The target was a peptidase M23 domain-containing protein from Enterobacteriaceae, with the sequence: MNQRGVVLHHEHRIGYVIIRDEFGNHTVVKLLTGSDIERGDVIVGFLHGEGDQTFHNETQDVSLDVHIQGHGLSEDATIQMIQKAH

The starting design was a 68-residue minibinder: MTEEERGFTDEEYVYIFAFLRVLRRARERGDAELREKARELLESVRRAPGISERAKEYFERKMREILR

Computed backbone of the complex, before any changes:
């Protein structure tokens, strides 16, 4: 089931993106291809899925390919995940 | 940013401006489904926990301005 979320942060060094959904849960993805995704972009996709997904950046009207690193996360968990990915 | 907008929480600010920007970009593109997209975003705002009635009313008002 597709959900909408808003990009809160794009960690360019490792290609991670944090997306907050309408219920306050967070999904962290790793970008599989180059993307101009920015904070404030609206993403549509199966945010609670696993593995490789294709999301739609509704703000820019483009697709993006990602690998889901985690979903249903608190904000603190996303920070820890990004720190550990180094 | 107007004085009206200063009273929103960070979460409200992010969602309200992000969703309005989607609609403005869709209007700029001439998206034939602009009104349907607006309806979907309004539903998302209305069901989102932690979004005040003031923020929902603000979104709906600005959405209607975009649709005119």
């Amino acid at each position: 089931m597709n959900q909408r979320g808003v990009v809160l942060h794009h960690e360019h060094r490792i290609g991670y993106v944090i997306i907050r959904d309408e219920f306050g849960n967070h999904t962290v993805v790793k970008l599989l291809t180059g993307s101009d995704i920015e904070r404030g972009d609206v993403i549509v996709g199966f945010l609670h899925g696993e593995g490789d997904q294709t999301f739609h950046n509704e703000t820019q009207d483009v697709s993006l390919d990602v690998h889901i690193q985690g979903h249903g996360l608190s904000e603190d968990a996303t920070i820890q995940m990004i720190q550990k990915a180094h | 940013m107007t004085e009206e907008e200063r009273g929103f929480t960070d979460e409200e600010y992010v969602y309200i401006f992000a969703f309005l920007r989607v609609l403005r970009r869709a209007r700029e593109r001439g998206d034939a489904e602009l009104r349907e997209k607006a309806r979907e975003l309004l539903e998302s705002v209305r069901r989102a926990p932690g979004i005040s009635e003031r923020a929902k009313e603000y979104f709906e008002r600005k959405m209607r301005e975009i649709l005119r």

The site lay across several target strands and loops, where the hydrophobic Val6 and Val42 were bordered by Arg4, Arg20, Glu22, Phe23, Asp41, Glu58 and Thr59. The binder approached it with two helices and a loop. Structures and effects on binding were all computational predictions, not measurements. Each mutant was compared with its parent, the best design at the time.

Ala18→Tyr, in the first helix, ranked far lower than the starting design. The alanine had rested against target Val6, whereas the mutant could not be placed reliably on the target. There was probably no room for an aromatic ring where the helix ran so close to the strands.

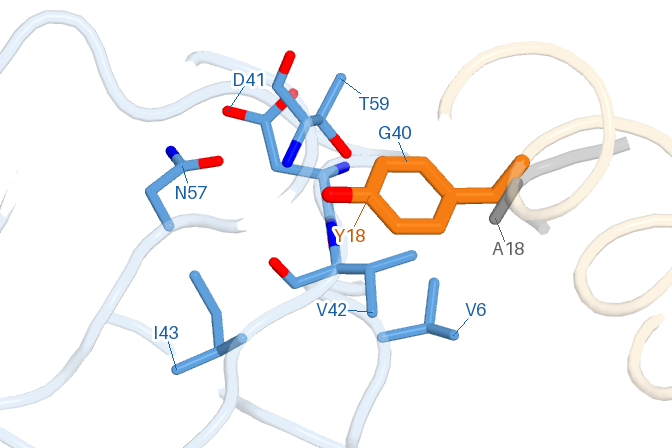
Ala18→Tyr overlaid on the parent's pose near target Val6, Gly40 and Val42, with the old side chain gray, the new one orange and target residues blue. The close-ups each come from a single predicted structure, whose polar contacts are dashed; the text goes by what most predictions agree on, which may be fewer bonds.

Tyr15→Phe and Arg21→Val in the first helix, combined with Lys37→Met in the second, also ranked far lower. Tyr15 had hydrogen-bonded to the target backbone from Arg20 to Glu22, while Arg21 and Lys37 had formed salt bridges with target Asp41 and Glu58. No dependable binding mode emerged without these polar groups, although no single edit could be blamed.

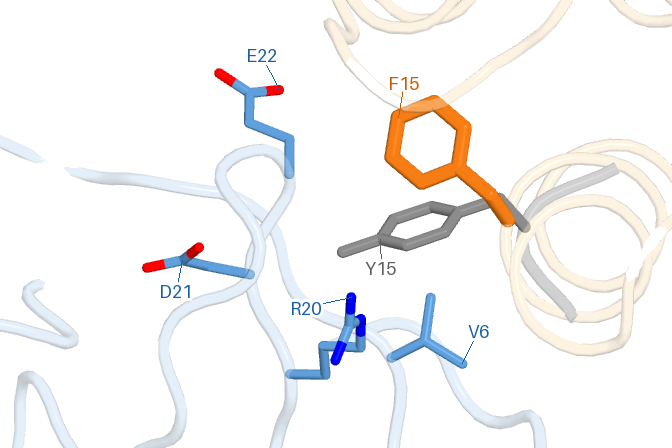
Tyr15→Phe overlaid on the parent's pose, beside target Val6, Arg20, Asp21 and Glu22.

Phe17→Gln, in the first helix, ranked higher and became the parent. Neither side chain made lasting contact with the target, though binder Arg47 gained packing against target Glu22. A polar residue may have suited a position outside the interface, but the contacts offered little explanation.

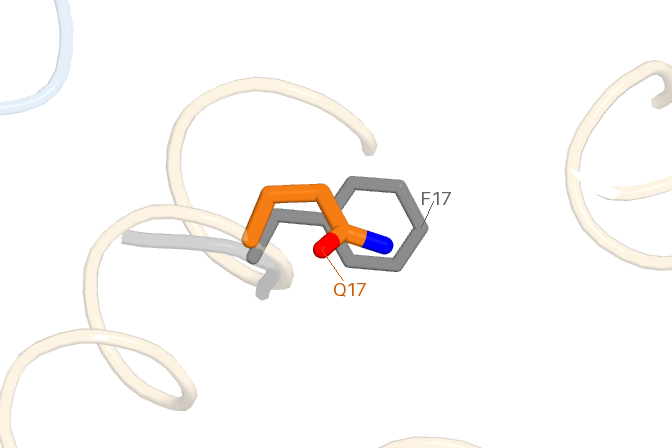
Phe17→Gln, with no target residue near enough to be drawn.

The neighbouring edit Ile16→Val left the ranking about the same and was not kept. Both residues stayed clear of the target, and the loss of packing between binder Arg47 and target Glu22 had no evident cost.

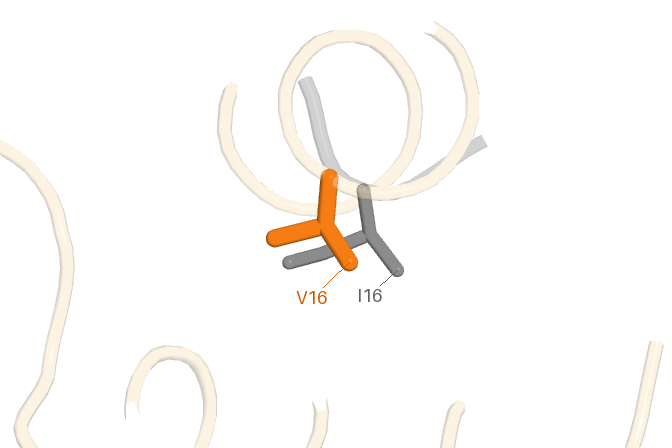
Ile16→Val, with no target residue within drawing range.

With Ser44→Thr, in the second helix, the design ranked higher, and the edit was carried forward. Serine's hydrogen bond to target Glu22 gave way to packing against the same residue, while binder Tyr15 shifted its packing from target Glu22 to Arg20 and binder Arg47 ceased to lean on Glu22. Threonine's extra methyl group plausibly improved the fit at this edge.

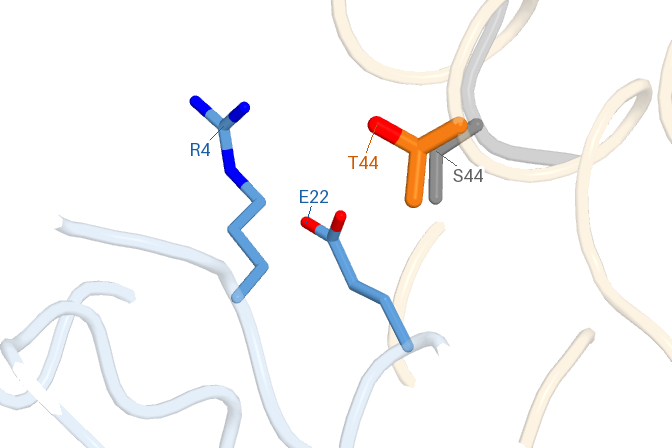
Ser44→Thr beside target Arg4 and Glu22.

Val14→Phe, in the first helix, ranked far lower. The valine had only grazed the target around Val6, Leu8 and Gly40. The phenylalanine lay against target Arg4, Gly5, Val6, Glu22 and Val42, but with the binder in a different orientation, suggesting that the original arrangement could not house the ring.

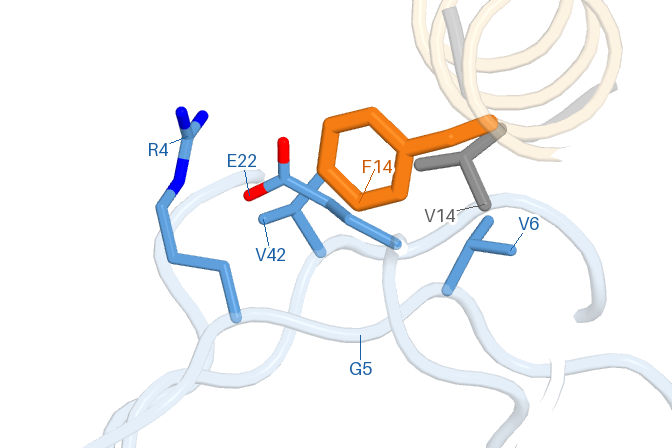
Val14→Phe near target Arg4, Val6, Glu22 and Val42, with the parent overlaid on the new pose.

Leu41→Tyr, in the second helix, ranked about level with the parent and was set aside. Tyrosine preserved the packing against target Arg4 and added a hydrogen bond to target Glu58. Binder Arg21 and Arg25, however, no longer lay against target Thr59, which may have offset the gain.

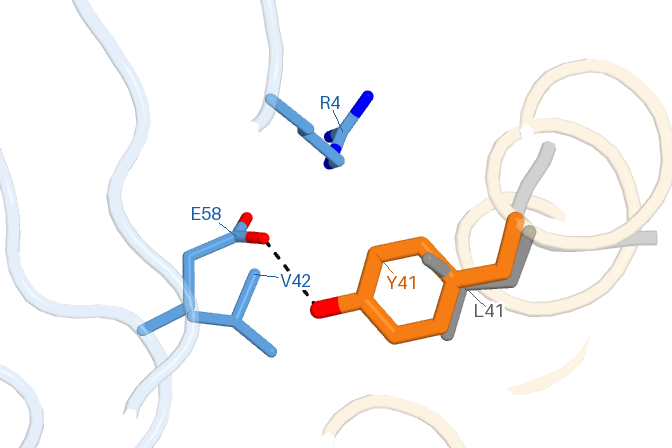
Leu41→Tyr with target Arg4, Val42 and Glu58.

The first-helix mutant Phe19→Trp ranked far lower. Tryptophan still covered target Val6 and Val42 and also reached Arg4, but binder Leu41 lost its packing on that arginine, as did binder Arg21 and Arg25 on target Thr59. The larger ring seemed to fit only at the expense of surrounding contacts.

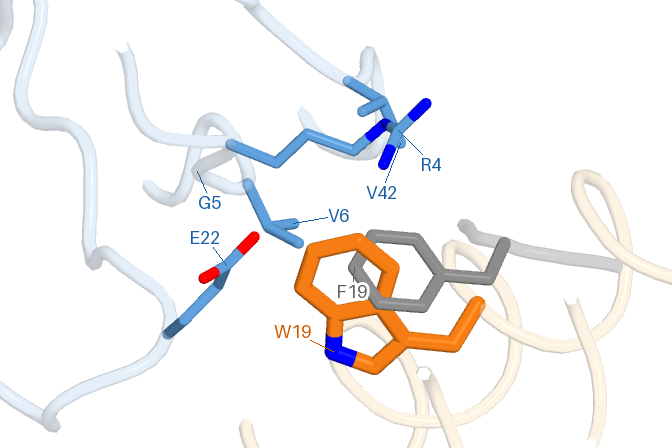
Phe19→Trp among target Arg4, Val6 and Val42.

Tyr15→Phe, now made alone, ranked about the same, and tyrosine was retained. The ring stayed on target Val6 and exchanged target Arg20 for Glu22. The hydroxyl thus appeared dispensable in this parent, where Tyr15 no longer showed the hydrogen bonds of the starting design.

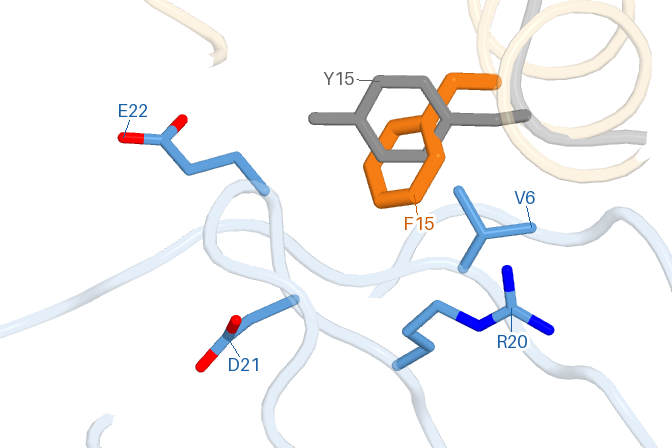
Tyr15→Phe with target Val6, Arg20, Asp21 and Glu22.

A mutant joining Arg25→Ala in the first helix to Glu40→Lys and Arg47→Glu in the second ranked far lower. Alanine scarcely reached target Thr59, which Arg25 had held through packing and a hydrogen bond to its backbone. The charge reversals removed salt bridges to target Arg4 and Glu22, respectively, and binder Lys37 lost its bridge to target Glu58. Poorer charge complementarity was a likely contributor, but the edits' effects could not be separated.

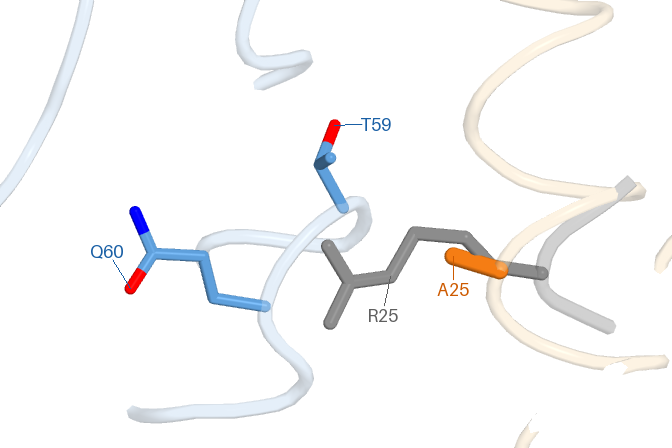
Arg25→Ala beside target Thr59 and Gln60.

Val22→Leu, in the first helix, made little difference to the ranking and was not adopted. Leucine met the same target residues, Val42, Glu58 and Thr59, so the position apparently tolerated a slightly longer aliphatic side chain. Elsewhere, binder Val14 gained packing on target Leu8, and binder Arg21 lost it on Thr59.

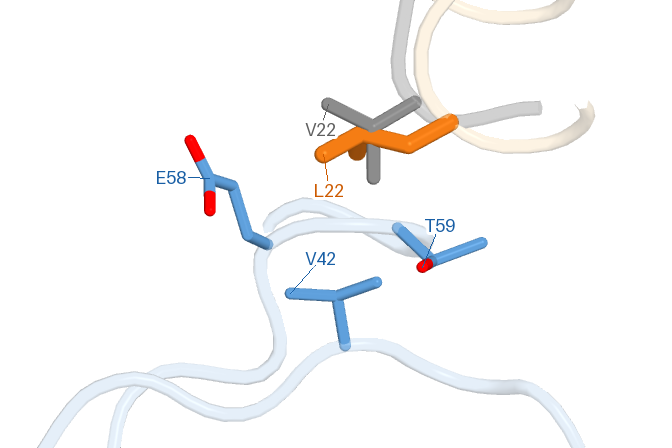
Val22→Leu against target Val42, Glu58 and Thr59.

Together, Asp10→Leu in the first helix and Lys37→Met and Leu41→Ile in the second ranked far lower. In the parent, Asp10 had brushed target Arg39, Lys37 had paired with target Glu58 despite the nearby positive charge of Arg4, and Leu41 had rested on that arginine. The mutant yielded no trustworthy complex. Loss of the salt bridge may have mattered, but Lys37→Met was not tested alone.

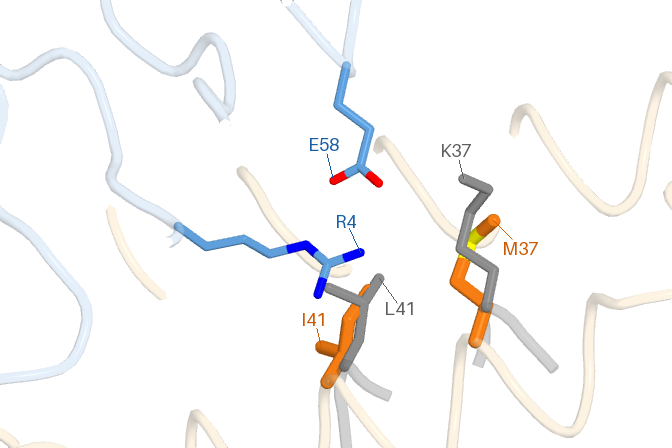
Lys37→Met and Leu41→Ile near target Arg4 and Glu58.

Phe19→Leu ranked lower. The smaller side chain kept target Val42 but lost Val6, and the contacts of binder Tyr15 and Thr44 rearranged. Taken with the tryptophan result, this suggested that phenylalanine was large enough to span both valines without disturbing the surrounding interface.

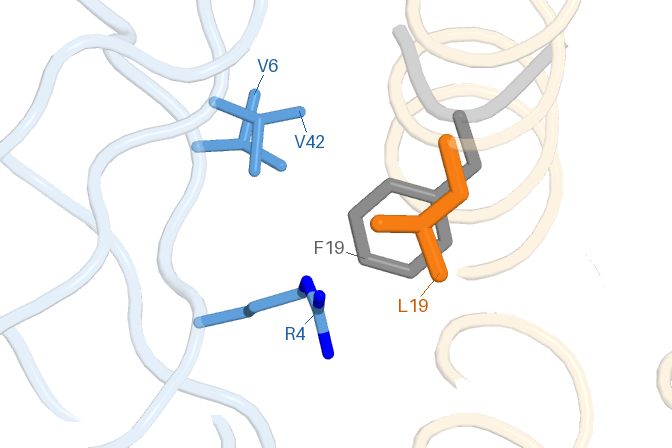
Phe19→Leu with target Arg4, Val6 and Val42.

Tyr15→Arg ranked far lower. The ring had lain on target Val6 and Arg20, and its replacement left the binder's placement uncertain. Since phenylalanine had been tolerated, the likely causes were the loss of aromatic packing and a new positive charge beside Arg20.

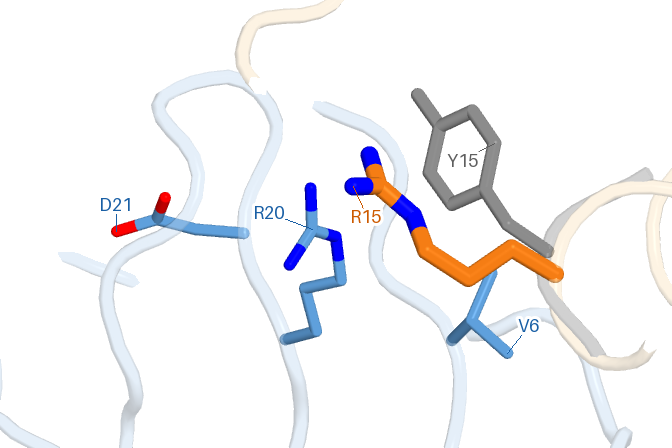
Tyr15→Arg overlaid on the parent's pose, near target Val6, Arg20 and Asp21.

Ile16→Val, combined with the loop edits Ala32→Pro and Pro49→Glu, ranked higher, and all three passed into the new parent. Binder positions 16 and 32 had no persistent target contact before or after. Glu49 kept proline's packing on target Phe23 and its backbone hydrogen bond to target Arg20, and added a backbone-to-backbone bond with target Glu22. Binder Phe19 and Thr44 also settled against target Arg4. The new bond was a plausible source of the gain, though this mutant alone could not establish that.

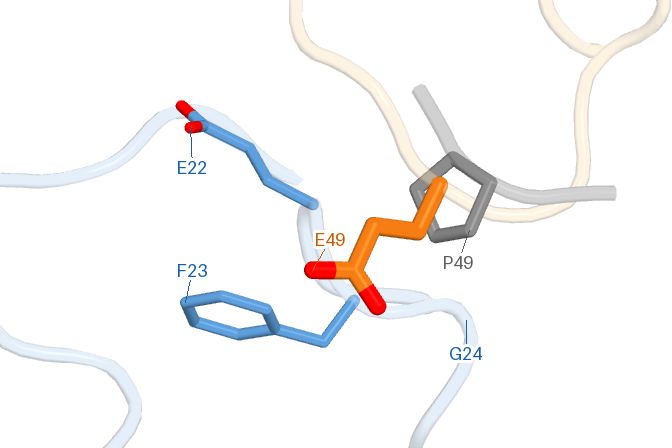
Pro49→Glu beside target Glu22, Phe23 and Gly24.

With Arg25→Leu, in the first helix, the design ranked far lower. Leucine could not replace arginine's hydrogen bond to the backbone of target Thr59 and hardly met that residue, and the binder sat differently on the target. The long polar side chain had probably anchored this end of the helix.

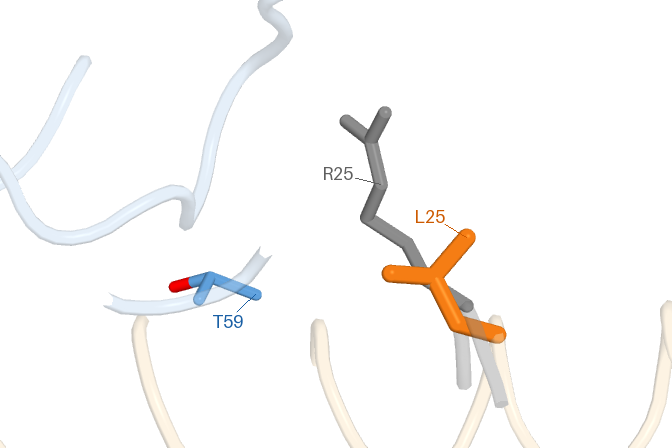
Arg25→Leu near target Thr59, with the parent overlaid on the new pose.

The reversion Glu49→Pro ranked lower. Proline still lay against target Phe23, but the backbone hydrogen bonds to target Arg20 and Glu22 disappeared, along with the packing of binder Phe19 and Thr44 on target Arg4. This isolated a contribution from position 49. Because proline lacks an amide hydrogen and constrains the chain, glutamate's advantage may have come from its backbone more than its charge.

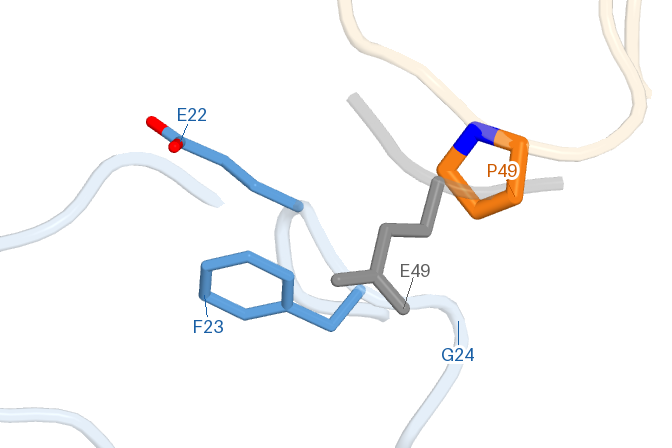
Glu49→Pro beside target Glu22, Phe23 and Gly24.

The best design overall carried Ile16→Val, Phe17→Gln, Ala32→Pro, Ser44→Thr and Pro49→Glu. It ranked far higher than the start, and its interface was predicted with confidence. Its sequence was: MTEEERGFTDEEYVYVQAFLRVLRRARERGDPELREKARELLETVRRAEGISERAKEYFERKMREILR

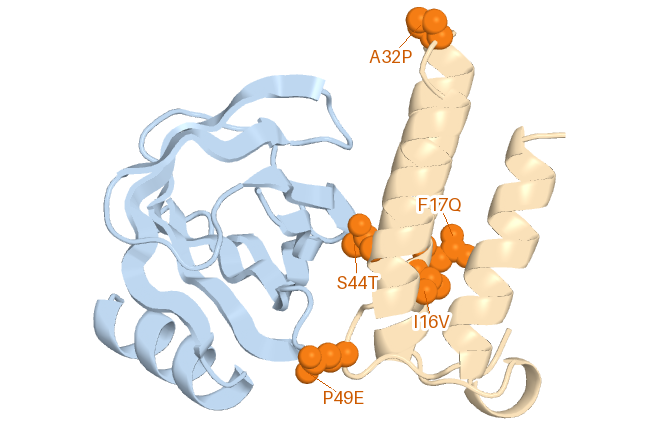
The final complex, with the target pale blue, the binder pale orange and the side chains that differ from the start as orange spheres.

The predictions favored a binder whose first helix covered target Val6 and Val42 with closely fitted hydrophobic side chains: tyrosine or phenylalanine at 15, a small alanine at 18, phenylalanine at 19, and valine or leucine at 22. Around this core, the preferred designs kept complementary charges, with binder Glu11, Arg21, Lys37, Glu40 and Arg47 facing target Arg20, Asp41, Glu58, Arg4 and Glu22, respectively, although these pairs were not tested individually. The predictions also favored binder Arg25 reaching the backbone of target Thr59, threonine at 44, glutamine away from the interface at 17, and a residue at 49, here glutamate, whose backbone could bond with the target's Glu22 loop. They disfavored added aromatic bulk at binder positions 14, 18 and 19, leucine at 19 or 25, arginine at 15, proline at 49, and combinations of edits that removed or reversed the charges around the rim.